# Shaping a minibinder against GrpE

The surface this binder covers on bacterial GrpE is mostly helical, a stretch of hydrophobic side chains bordered by charged ones.

Target sequence: MKKSDHMNEQEKETQEVLEEERNEETAPQAPDDLEQARGEAAEWRDKYVRTLAEFDNFRKRTRAELENVRQSVAESVLTNLLTVYDDMNRMLEAPETDDGSSRRGMELIQQKFKTFLEGRGITKLECRGQEFNPDEHDAIMMQPRAGFPAGVVLEEVTPGYKLGDRVIRHAQVIVSSEPVENGDAGAGEEQQ

Starting binder: MKRKRGEEERPKSRERKFKEILGRFYPILEPLLDEDDEGDDDDDEELIEELREDIEEYLDKAR

Co-folded model of the target and the binder:
């Protein structure tokens, strides 16, 4: 009996190496199997990349849609607040019959509303002296006015506002019409 | 047509009307107050809270 028999399995150590090769039990057995496995892996890789791109596109689109909804809600709320602001300004334009301390308190609050609206990105549309712009103004009346060409805003009846670059409420204005001339009073011939 | 203290109405009528105008403010703002926590946009809520505090201060002074 010789323990050296076991040592002489150096060739058997070669067999242990073969056993480790058998541990590649998932390895493809023929060149076609390997090429098929590589092709399938490439297909899954391509699907993964496309799925990531689709997810990224979906995420970008969803974020833009949520921002649009948010802006639409804010626009609606701010538009409703303008009615409160109009009522404040109209009250402050009325002649007062009290001492000035009550009015001063109201003016301070109105100024804080103005600052709030401006902080939200609301700015007042320019009206008087400007050329009529149907994107920003609604003409509620047309008047001839000496010294003005047709199409100029003469007066602001109700202020208009924009949020950023978007008009959220048109100004209601009075706009100049063509001046009436003495020698050419055609259809406007009813003046006496 | 009930006339309670009609004499108080004239000078305090304007102040009361102003308070009524201010009272329309809070319900209009509620849609901007994001009750979810996704509203990490603290700037909007800060501006609303500042305005609220200023209004409350005015109402306290008016007593």
């Amino acid at each position: 009996m010789k323990k050296s028999d076991h040592m002489n399995e150096q060739e058997k150590e070669t067999q242990e190496v073969l056993e480790e090769e058998r541990n590649e039990e998932t390895a493809p057995q023929a060149p076609d199997d390997l090429e098929q496995a590589r092709g399938e892996a490439a297909e899954w890789r391509d699907k993964y990349v496309r799925t990531l791109a689709e997810f990224d596109n979906f995420r970008k689109r969803t974020r833009a849609e949520l921002e649009n909804v948010r802006q639409s809600v804010a626009e609606s709320v701010l538009t409703n607040l303008l009615t409160v602001y109009d009522d404040m300004n109209r009250m402050l334009e009325a002649p007062e019959t009290d001492d000035g301390s009550s009015r001063r308190g109201m003016e301070l609050i109105q100024q804080k509303f103005k600052t709030f609206l401006e902080g939200r990105g609301i700015t007042k549309l320019e009206c008087r002296g400007q050329e009529f712009n149907p994107d920003e103004h609604d003409a509620i009346m047309m008047q001839p006015r000496a010294g003005f060409p047709a199409g100029v805003v003469l007066e602001e009846v109700t202020p208009g506002y924009k949020l950023g670059d978007r008009v959220i409420r048109h100004a209601q204005v009075i706009v100049s019409s063509e001046p009436v001339e003495n020698g050419d009073a055609g259809a406007g011939e009813e003046q006496q | 047509m009930k006339r309670k203290r009609g004499e108080e109405e004239r000078p305090k009528s304007r102040e009361r009307k102003f308070k009524e105008i201010l009272g329309r403010f809070y319900p209009i703002l509620e849609p901007l107050l994001d009750e979810d926590d996704e509203g990490d946009d603290d700037d909007d809520e800060e501006l609303i809270e500042e305005l609220r505090e200023d209004i409350e201060e005015y109402l306290d002074k008016a007593r």

All structures and outcomes here come from a computational model, so they are plausible but untested. The binder has 63 residues, and every residue mentioned with a higher number belongs to the target. Each step is compared with the parent sequence, the best design so far.

## Step 1: F18M, I28L, I48A

Q: Binder Phe18 rests on target Met88, Met91, Met106 and Ile109, Ile28 on Val77, Asn80 and Leu81, and Ile48 on Phe116. Does the variant bind more tightly than the parent sequence?

A: No, predicted binding is weaker. The model finds no reliable placement, so contacts offer no explanation.

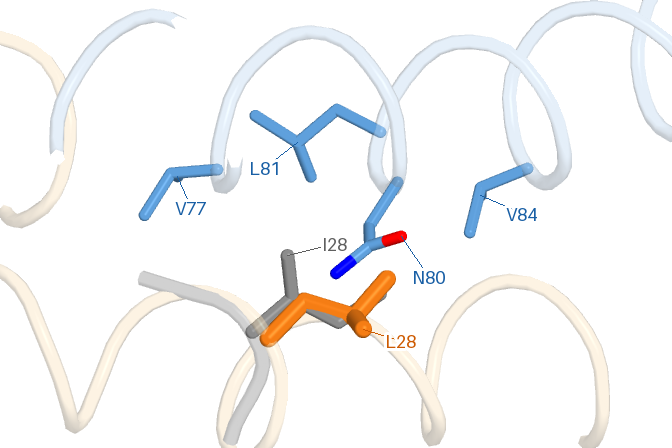
I28L beside target Val77, Asn80 and Leu81, with the old side chain gray, the new one orange and the target's residues blue. Only one of the repeated predictions is pictured each time, with dashes for its possible hydrogen bonds; the text counts only contacts that most of the models share.

## Step 2: P11L, F18W, I21F

Q: Pro11 touches target Asp98, Phe18 the methionine cluster, and Ile21 Val84 and Asp87. Do these mutations make a worse binder?

A: Yes, it is predicted to bind worse, and its position is uncertain. Two enlarged side chains on neighboring turns may crowd the interface.

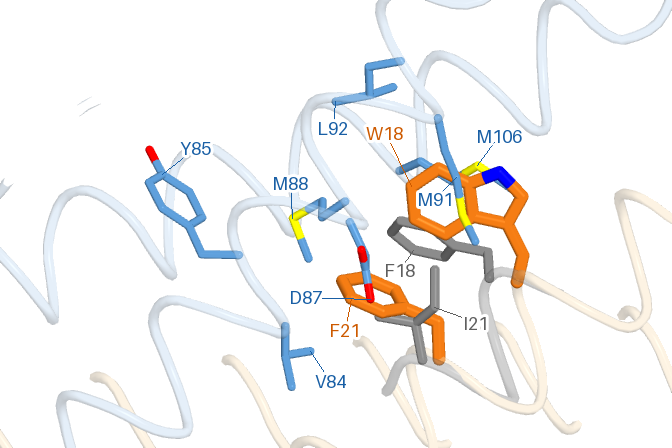
F18W and I21F near target Val84, Asp87, Met88 and Met91.

## Step 3: I28L, A62L

Q: Ile28 lies against target Val77, Asn80 and Leu81, while Ala62 has no lasting contact. Does this pair improve, impair or maintain binding?

A: It likely impairs it. With no dependable modelled complex, the cause stays open.

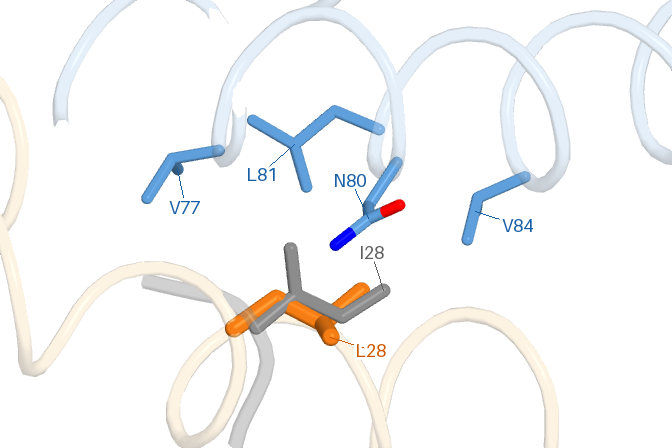
I28L with target Val77, Asn80, Leu81 and Val84.

## Step 4: F25Y, D41I, L47V

Q: Phe25 meets target Phe113, Asp41 forms a salt bridge with Arg70, and Leu47 meets Phe116. What is the net effect?

A: A predicted loss, without a settled pose. Burying a hydroxyl or removing the charge pair could each be costly.

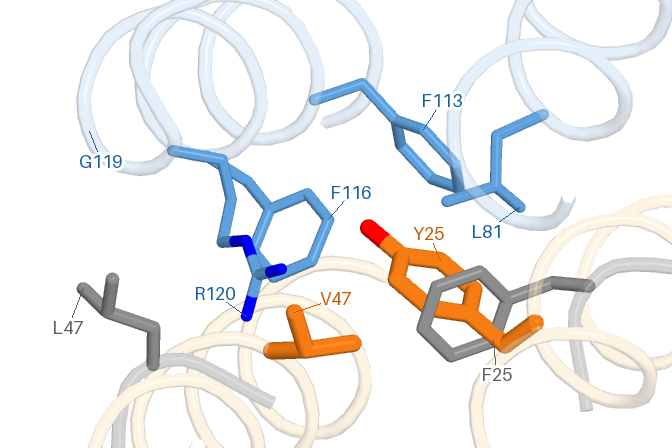
F25Y and L47V, laid onto the earlier design's pose, near target Phe113 and Phe116.

## Step 5: F18M, I28L, I55V

Q: Phe18 and Ile28 hold their original contacts, and Ile55 touches target Phe113. Suppose all three are replaced: what happens to binding?

A: It would probably weaken. Again the model cannot place the binder with confidence, leaving the reason unclear.

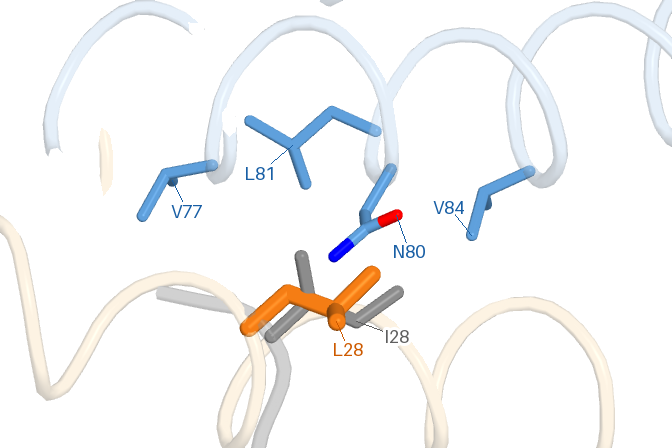
I28L among target Val77, Asn80 and Leu81.

## Step 6: P31E, E35L

Q: Pro31 touches target Val77, and Glu35, a turn further along the second helix, makes no steady contact. Does this variant bind more tightly?

A: Yes, far more tightly in the prediction. Glu31 keeps the Val77 contact, and Leu35 reaches Val73 and Ala74. Removing proline may steady the helix while leucine covers more hydrophobic surface, though their shares cannot be separated. Both mutations enter the parent sequence.

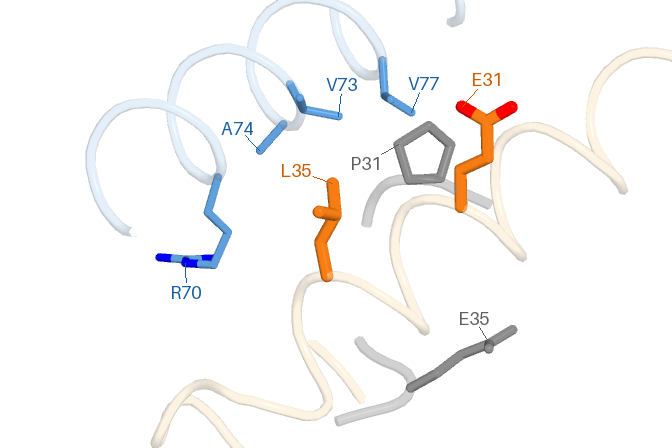
E35L and P31E by target Val73, Ala74 and Val77, with the old binder laid onto the new pose.

## Step 7: I21E, L29N, L51M

Q: Ile21 now sits against target Asp87, Met88 and Met91, Leu29 against Phe116, and Leu51 against Lys112, Phe113 and Phe116. Is the variant a worse binder?

A: Yes, much worse by prediction, with no trustworthy pose. Two polar groups replace hydrophobic ones, and Glu21 may also repel Asp87.

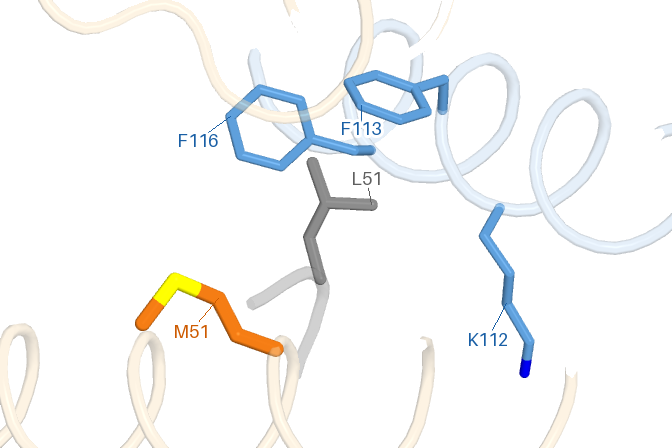
L51M, laid onto the earlier design's pose, with target Lys112, Phe113 and Phe116.

## Step 8: E15K, F25L, D42E

Q: Glu15 touches target Met106, Phe25 spans Leu81, Val84, Tyr85, Met88 and Phe113, and Asp42 has no regular partner. Is binding improved, impaired or maintained?

A: It is likely impaired, and severely. Lys15 still touches Met106, while Leu25 gives up Tyr85 and Met88. The charge reversal or the smaller side chain might matter, but neither is isolated.

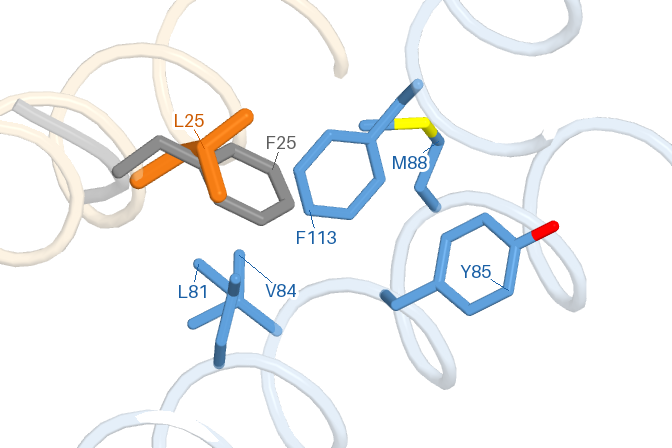
F25L with target Leu81, Val84, Tyr85, Met88 and Phe113.

## Step 9: E9D, E15N, E31Q

Q: Loop residue Glu9 has no stable contact, Glu15 touches target Met106, and Glu31 touches Val77. What is the net effect on binding?

A: A computed loss. Asn15 hydrogen bonds to Ser102 and Gln31 stays on Val77, but binder Leu22, Phe25 and Leu29 each lose an aromatic partner. The new bond may not repay that lost packing.

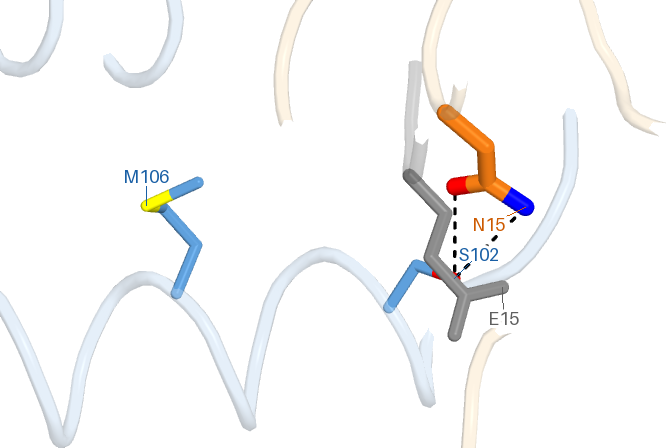
E15N near target Ser102 and Met106.

## Step 10: F25L, I28L, L51F

Q: Phe25 spans the patch from target Leu81 to Phe113, Ile28 touches Asn80 and Leu81, and Leu51 meets Lys112, Phe113 and Phe116. What would these mutations do?

A: Binding would likely improve. Leu25 retains Val84 and Phe113, Leu28 adds Val77, and Phe51 keeps the same partners. A ring at 51 may suit the target's phenylalanines and offset the ring removed at 25. All three are carried forward, although F25L and I28L belonged to losing combinations earlier.

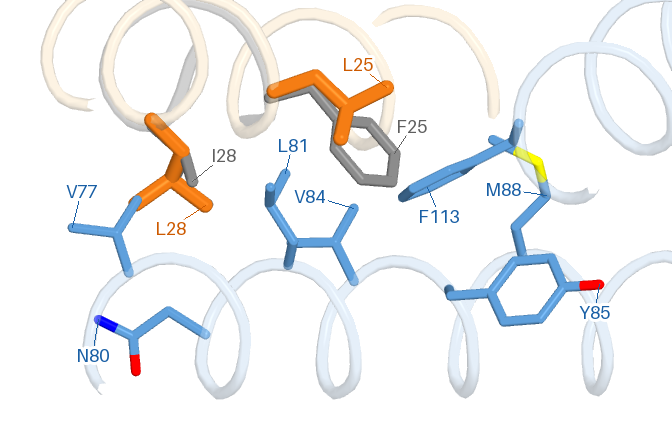
F25L and I28L with target Val77, Leu81, Val84 and Phe113.

## Step 11: F18M, I55V, Y58F

Q: Phe18 covers target Met88, Met91, Met106 and Ile109, Ile55 grazes Ile109, and Tyr58 lies on Gly105, Met106 and Ile109. Does the variant bind more tightly?

A: No, modelled binding is far weaker. Val55 rests on Ile109, but Met18 loses Met88 and Ile109, Phe58 trades Met106 for Ser102, and binder Arg14 lets go of Met91. Together the mutations may loosen this end of the interface.

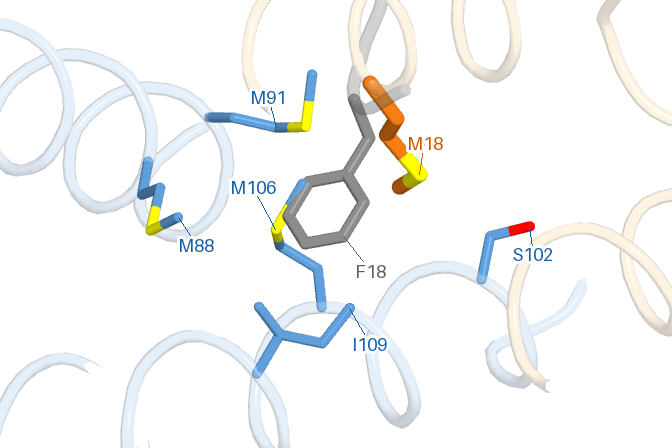
F18M with target Met88, Met91, Ser102, Met106 and Ile109.

## Step 12: R14M, F18M

Q: Arg14 hydrogen bonds to the backbone of target Met91 and pairs with Asp98, while Phe18 covers the methionine cluster. Does replacing both make a worse binder?

A: Yes, the prediction is worse. Met14 touches only Arg103, and Met18 only Met91 and Met106. Losing polar links and nearby packing together is a plausible cause.

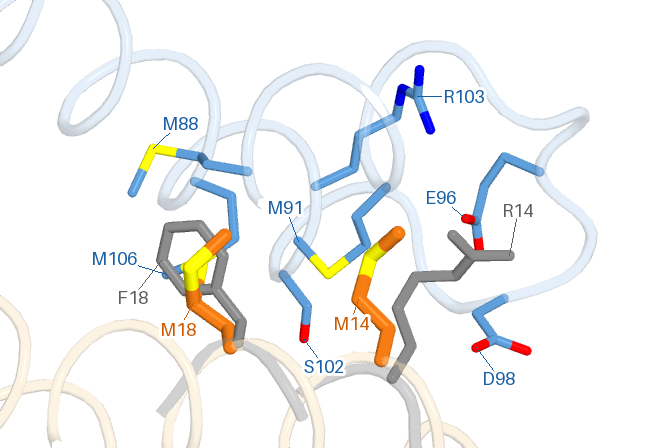
R14M and F18M near target Met91, Asp98, Arg103 and Met106.

## Step 13: R14M, E15K, Y58F

Q: Arg14 holds target Met91 and Asp98, Glu15 touches Met106, and Tyr58 covers Gly105, Met106 and Ile109. Do these mutations improve, impair or maintain binding?

A: They likely impair it. Met14 lies on Met91 and Met106 without arginine's polar links, Lys15 hydrogen bonds to Ser102, and Phe58 keeps its partners. The contacts single out no one cause.

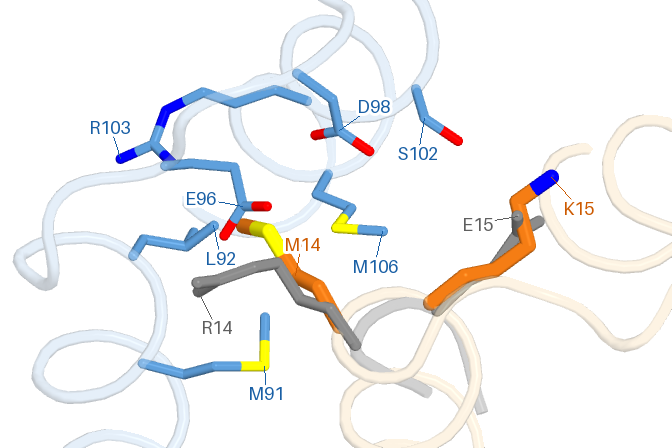
R14M and E15K near target Met91, Asp98, Ser102 and Met106.

## Step 14: F18M, E45Y, I48A

Q: Phe18 sits on target Met88, Met91, Met106 and Ile109, Glu45 has no steady partner, and Ile48 touches Phe116. What is the net effect?

A: A predicted gain. This time Met18 preserves phenylalanine's contacts, Ala48 still touches Phe116, and Tyr45 stays clear of the target. Binder Leu32 also reaches Phe116, perhaps because alanine leaves it room. All three join the parent sequence, and the earlier losses with F18M suggest that its value depends on the surrounding residues.

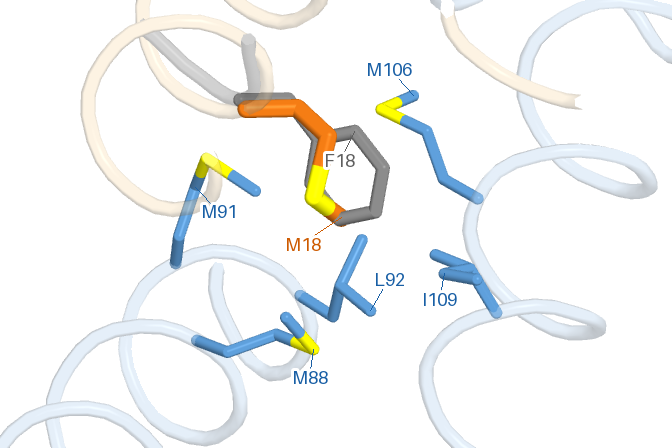
F18M among target Met88, Met91, Met106 and Ile109.

## Step 15: R24Y, L35I

Q: Arg24 touches target Val84 and pairs with Asp87, while Leu35 covers Val73 and Ala74 and makes a backbone hydrogen bond to Arg70. Suppose both change: what happens to binding?

A: Probably little change. Tyr24 only brushes Val84, and Ile35 keeps leucine's contacts while also leaning on Arg70. The salt bridge seems dispensable in this combination, and the parent sequence stays.

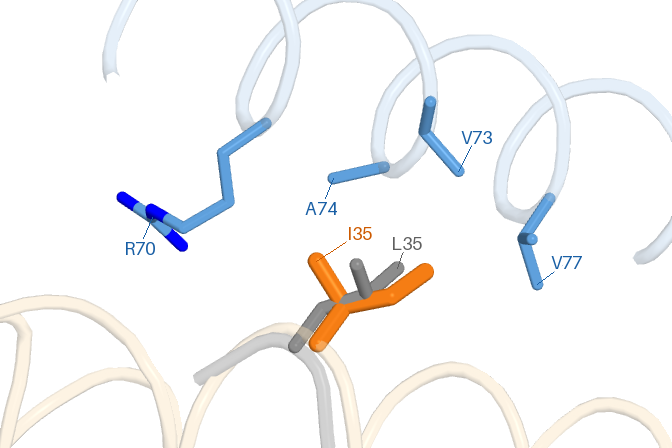
L35I with target Arg70, Val73, Ala74 and Val77.

## Step 16: L28Y, L35F, F51M

Q: Leu28 meets target Val77, Asn80 and Leu81, Leu35 meets Val73 and Ala74, and Phe51 meets Lys112, Phe113 and Phe116. Does this variant bind more tightly?

A: No, it is expected to bind far more weakly. Tyr28 trades Val77 for Val84, Phe35 loses Ala74 and the backbone bond, and Met51 keeps its partners. The new rings may be too bulky to lie close against this helix.

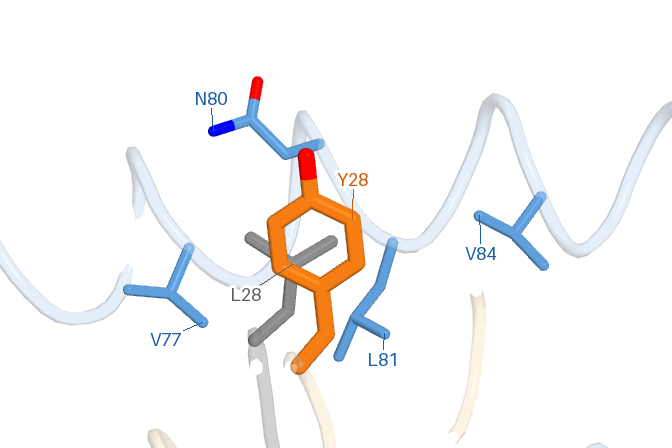
L28Y with target Val77, Asn80, Leu81 and Val84.

## Step 17: R3E, R14M, L47A

Q: Arg3 has no lasting contact, Arg14 bonds to the backbone of target Met91 and Ala94 and pairs with Glu96 and Asp98, and Leu47 touches Phe116 and Gly119. Is the variant a worse binder?

A: No, predicted binding is about the same, and the parent sequence stays. Met14 touches only Met106, Ala47 keeps Phe116, and binder Asp36 gains a salt bridge with Arg70. That bridge, or relief of repulsion between Arg14 and target Arg103, may offset the lost links.

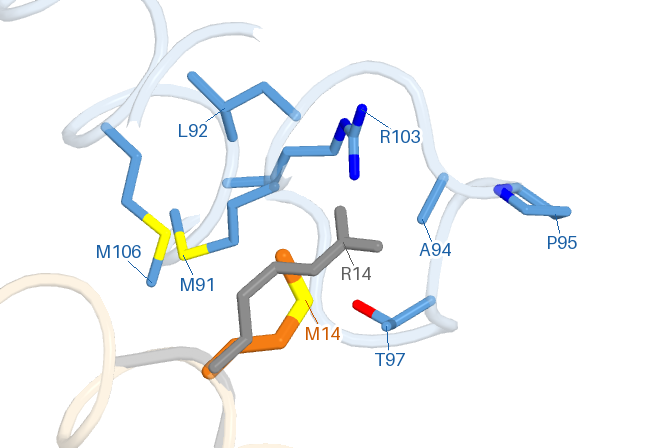
R14M near target Met91, Ala94, Arg103 and Met106.

## Step 18: L22H, D54G

Q: Leu22 lightly contacts target Met88 and Ile109, and Asp54 rests against Lys112. Is binding improved, impaired or maintained?

A: It is likely impaired, by a wide margin. His22 makes no steady contact, Gly54 just grazes Ile109, and binder Met18 loses Met88. Histidine may suit these hydrophobic surroundings poorly, and glycine may destabilize the third helix.

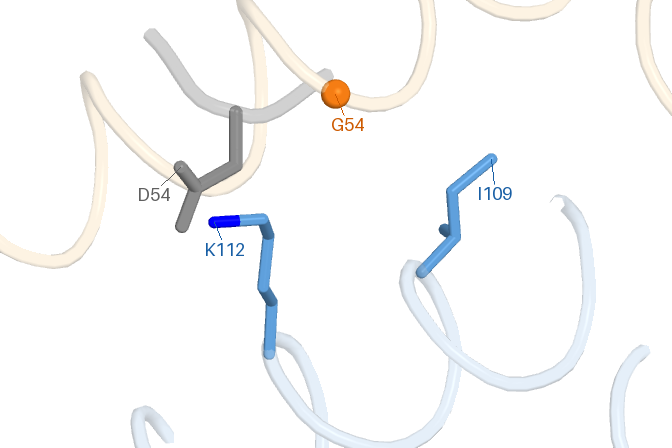
D54G near target Ile109 and Lys112.

## What GrpE wants from a binder

The best design comes from step 14. It combines F18M, F25L, I28L, P31E, E35L, E45Y, I48A and L51F, and is predicted to bind far better than the start, with a confidently modelled interface.

Final binder: MKRKRGEEERPKSRERKMKEILGRLYPLLEELLDLDDEGDDDDDYELAEEFREDIEEYLDKAR

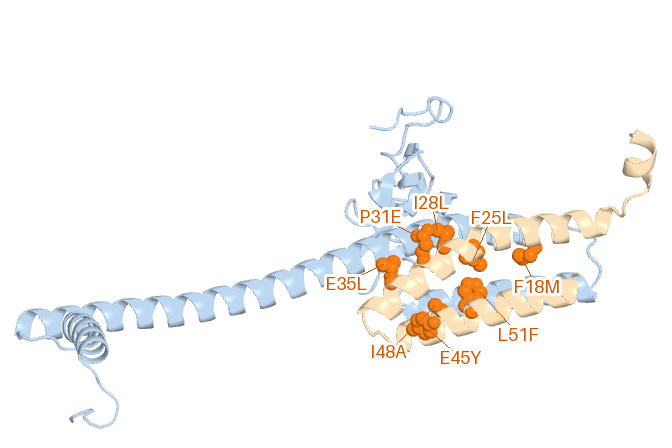
The final complex, with the target pale blue, the binder pale orange and side chains that differ from the start as orange spheres.

The predictions favor a continuous hydrophobic stripe along the binder's second helix. Met18 and Ile21 cover the target's methionines, leucines at 25, 28, 29 and 32 cover Val77, Leu81, Phe113 and Phe116, and leucine or isoleucine at 35 covers Val73 and Ala74. On the third helix, they favor Phe51 against the target's phenylalanines, with a small residue at 48 and Tyr58 over Gly105 and Met106.

At the edges, binder Arg14 and Arg24 pair with target acids, yet each can be replaced in some combination without predicted loss. Glu15 is best kept, as every variant changing it fares worse.

The predictions argue against polar residues at 21, 22 and 29, rings at 28 and 35, methionine at 51, and helix breakers such as Pro31 or Gly54. Because every step changes several residues, these preferences are inferences from combinations.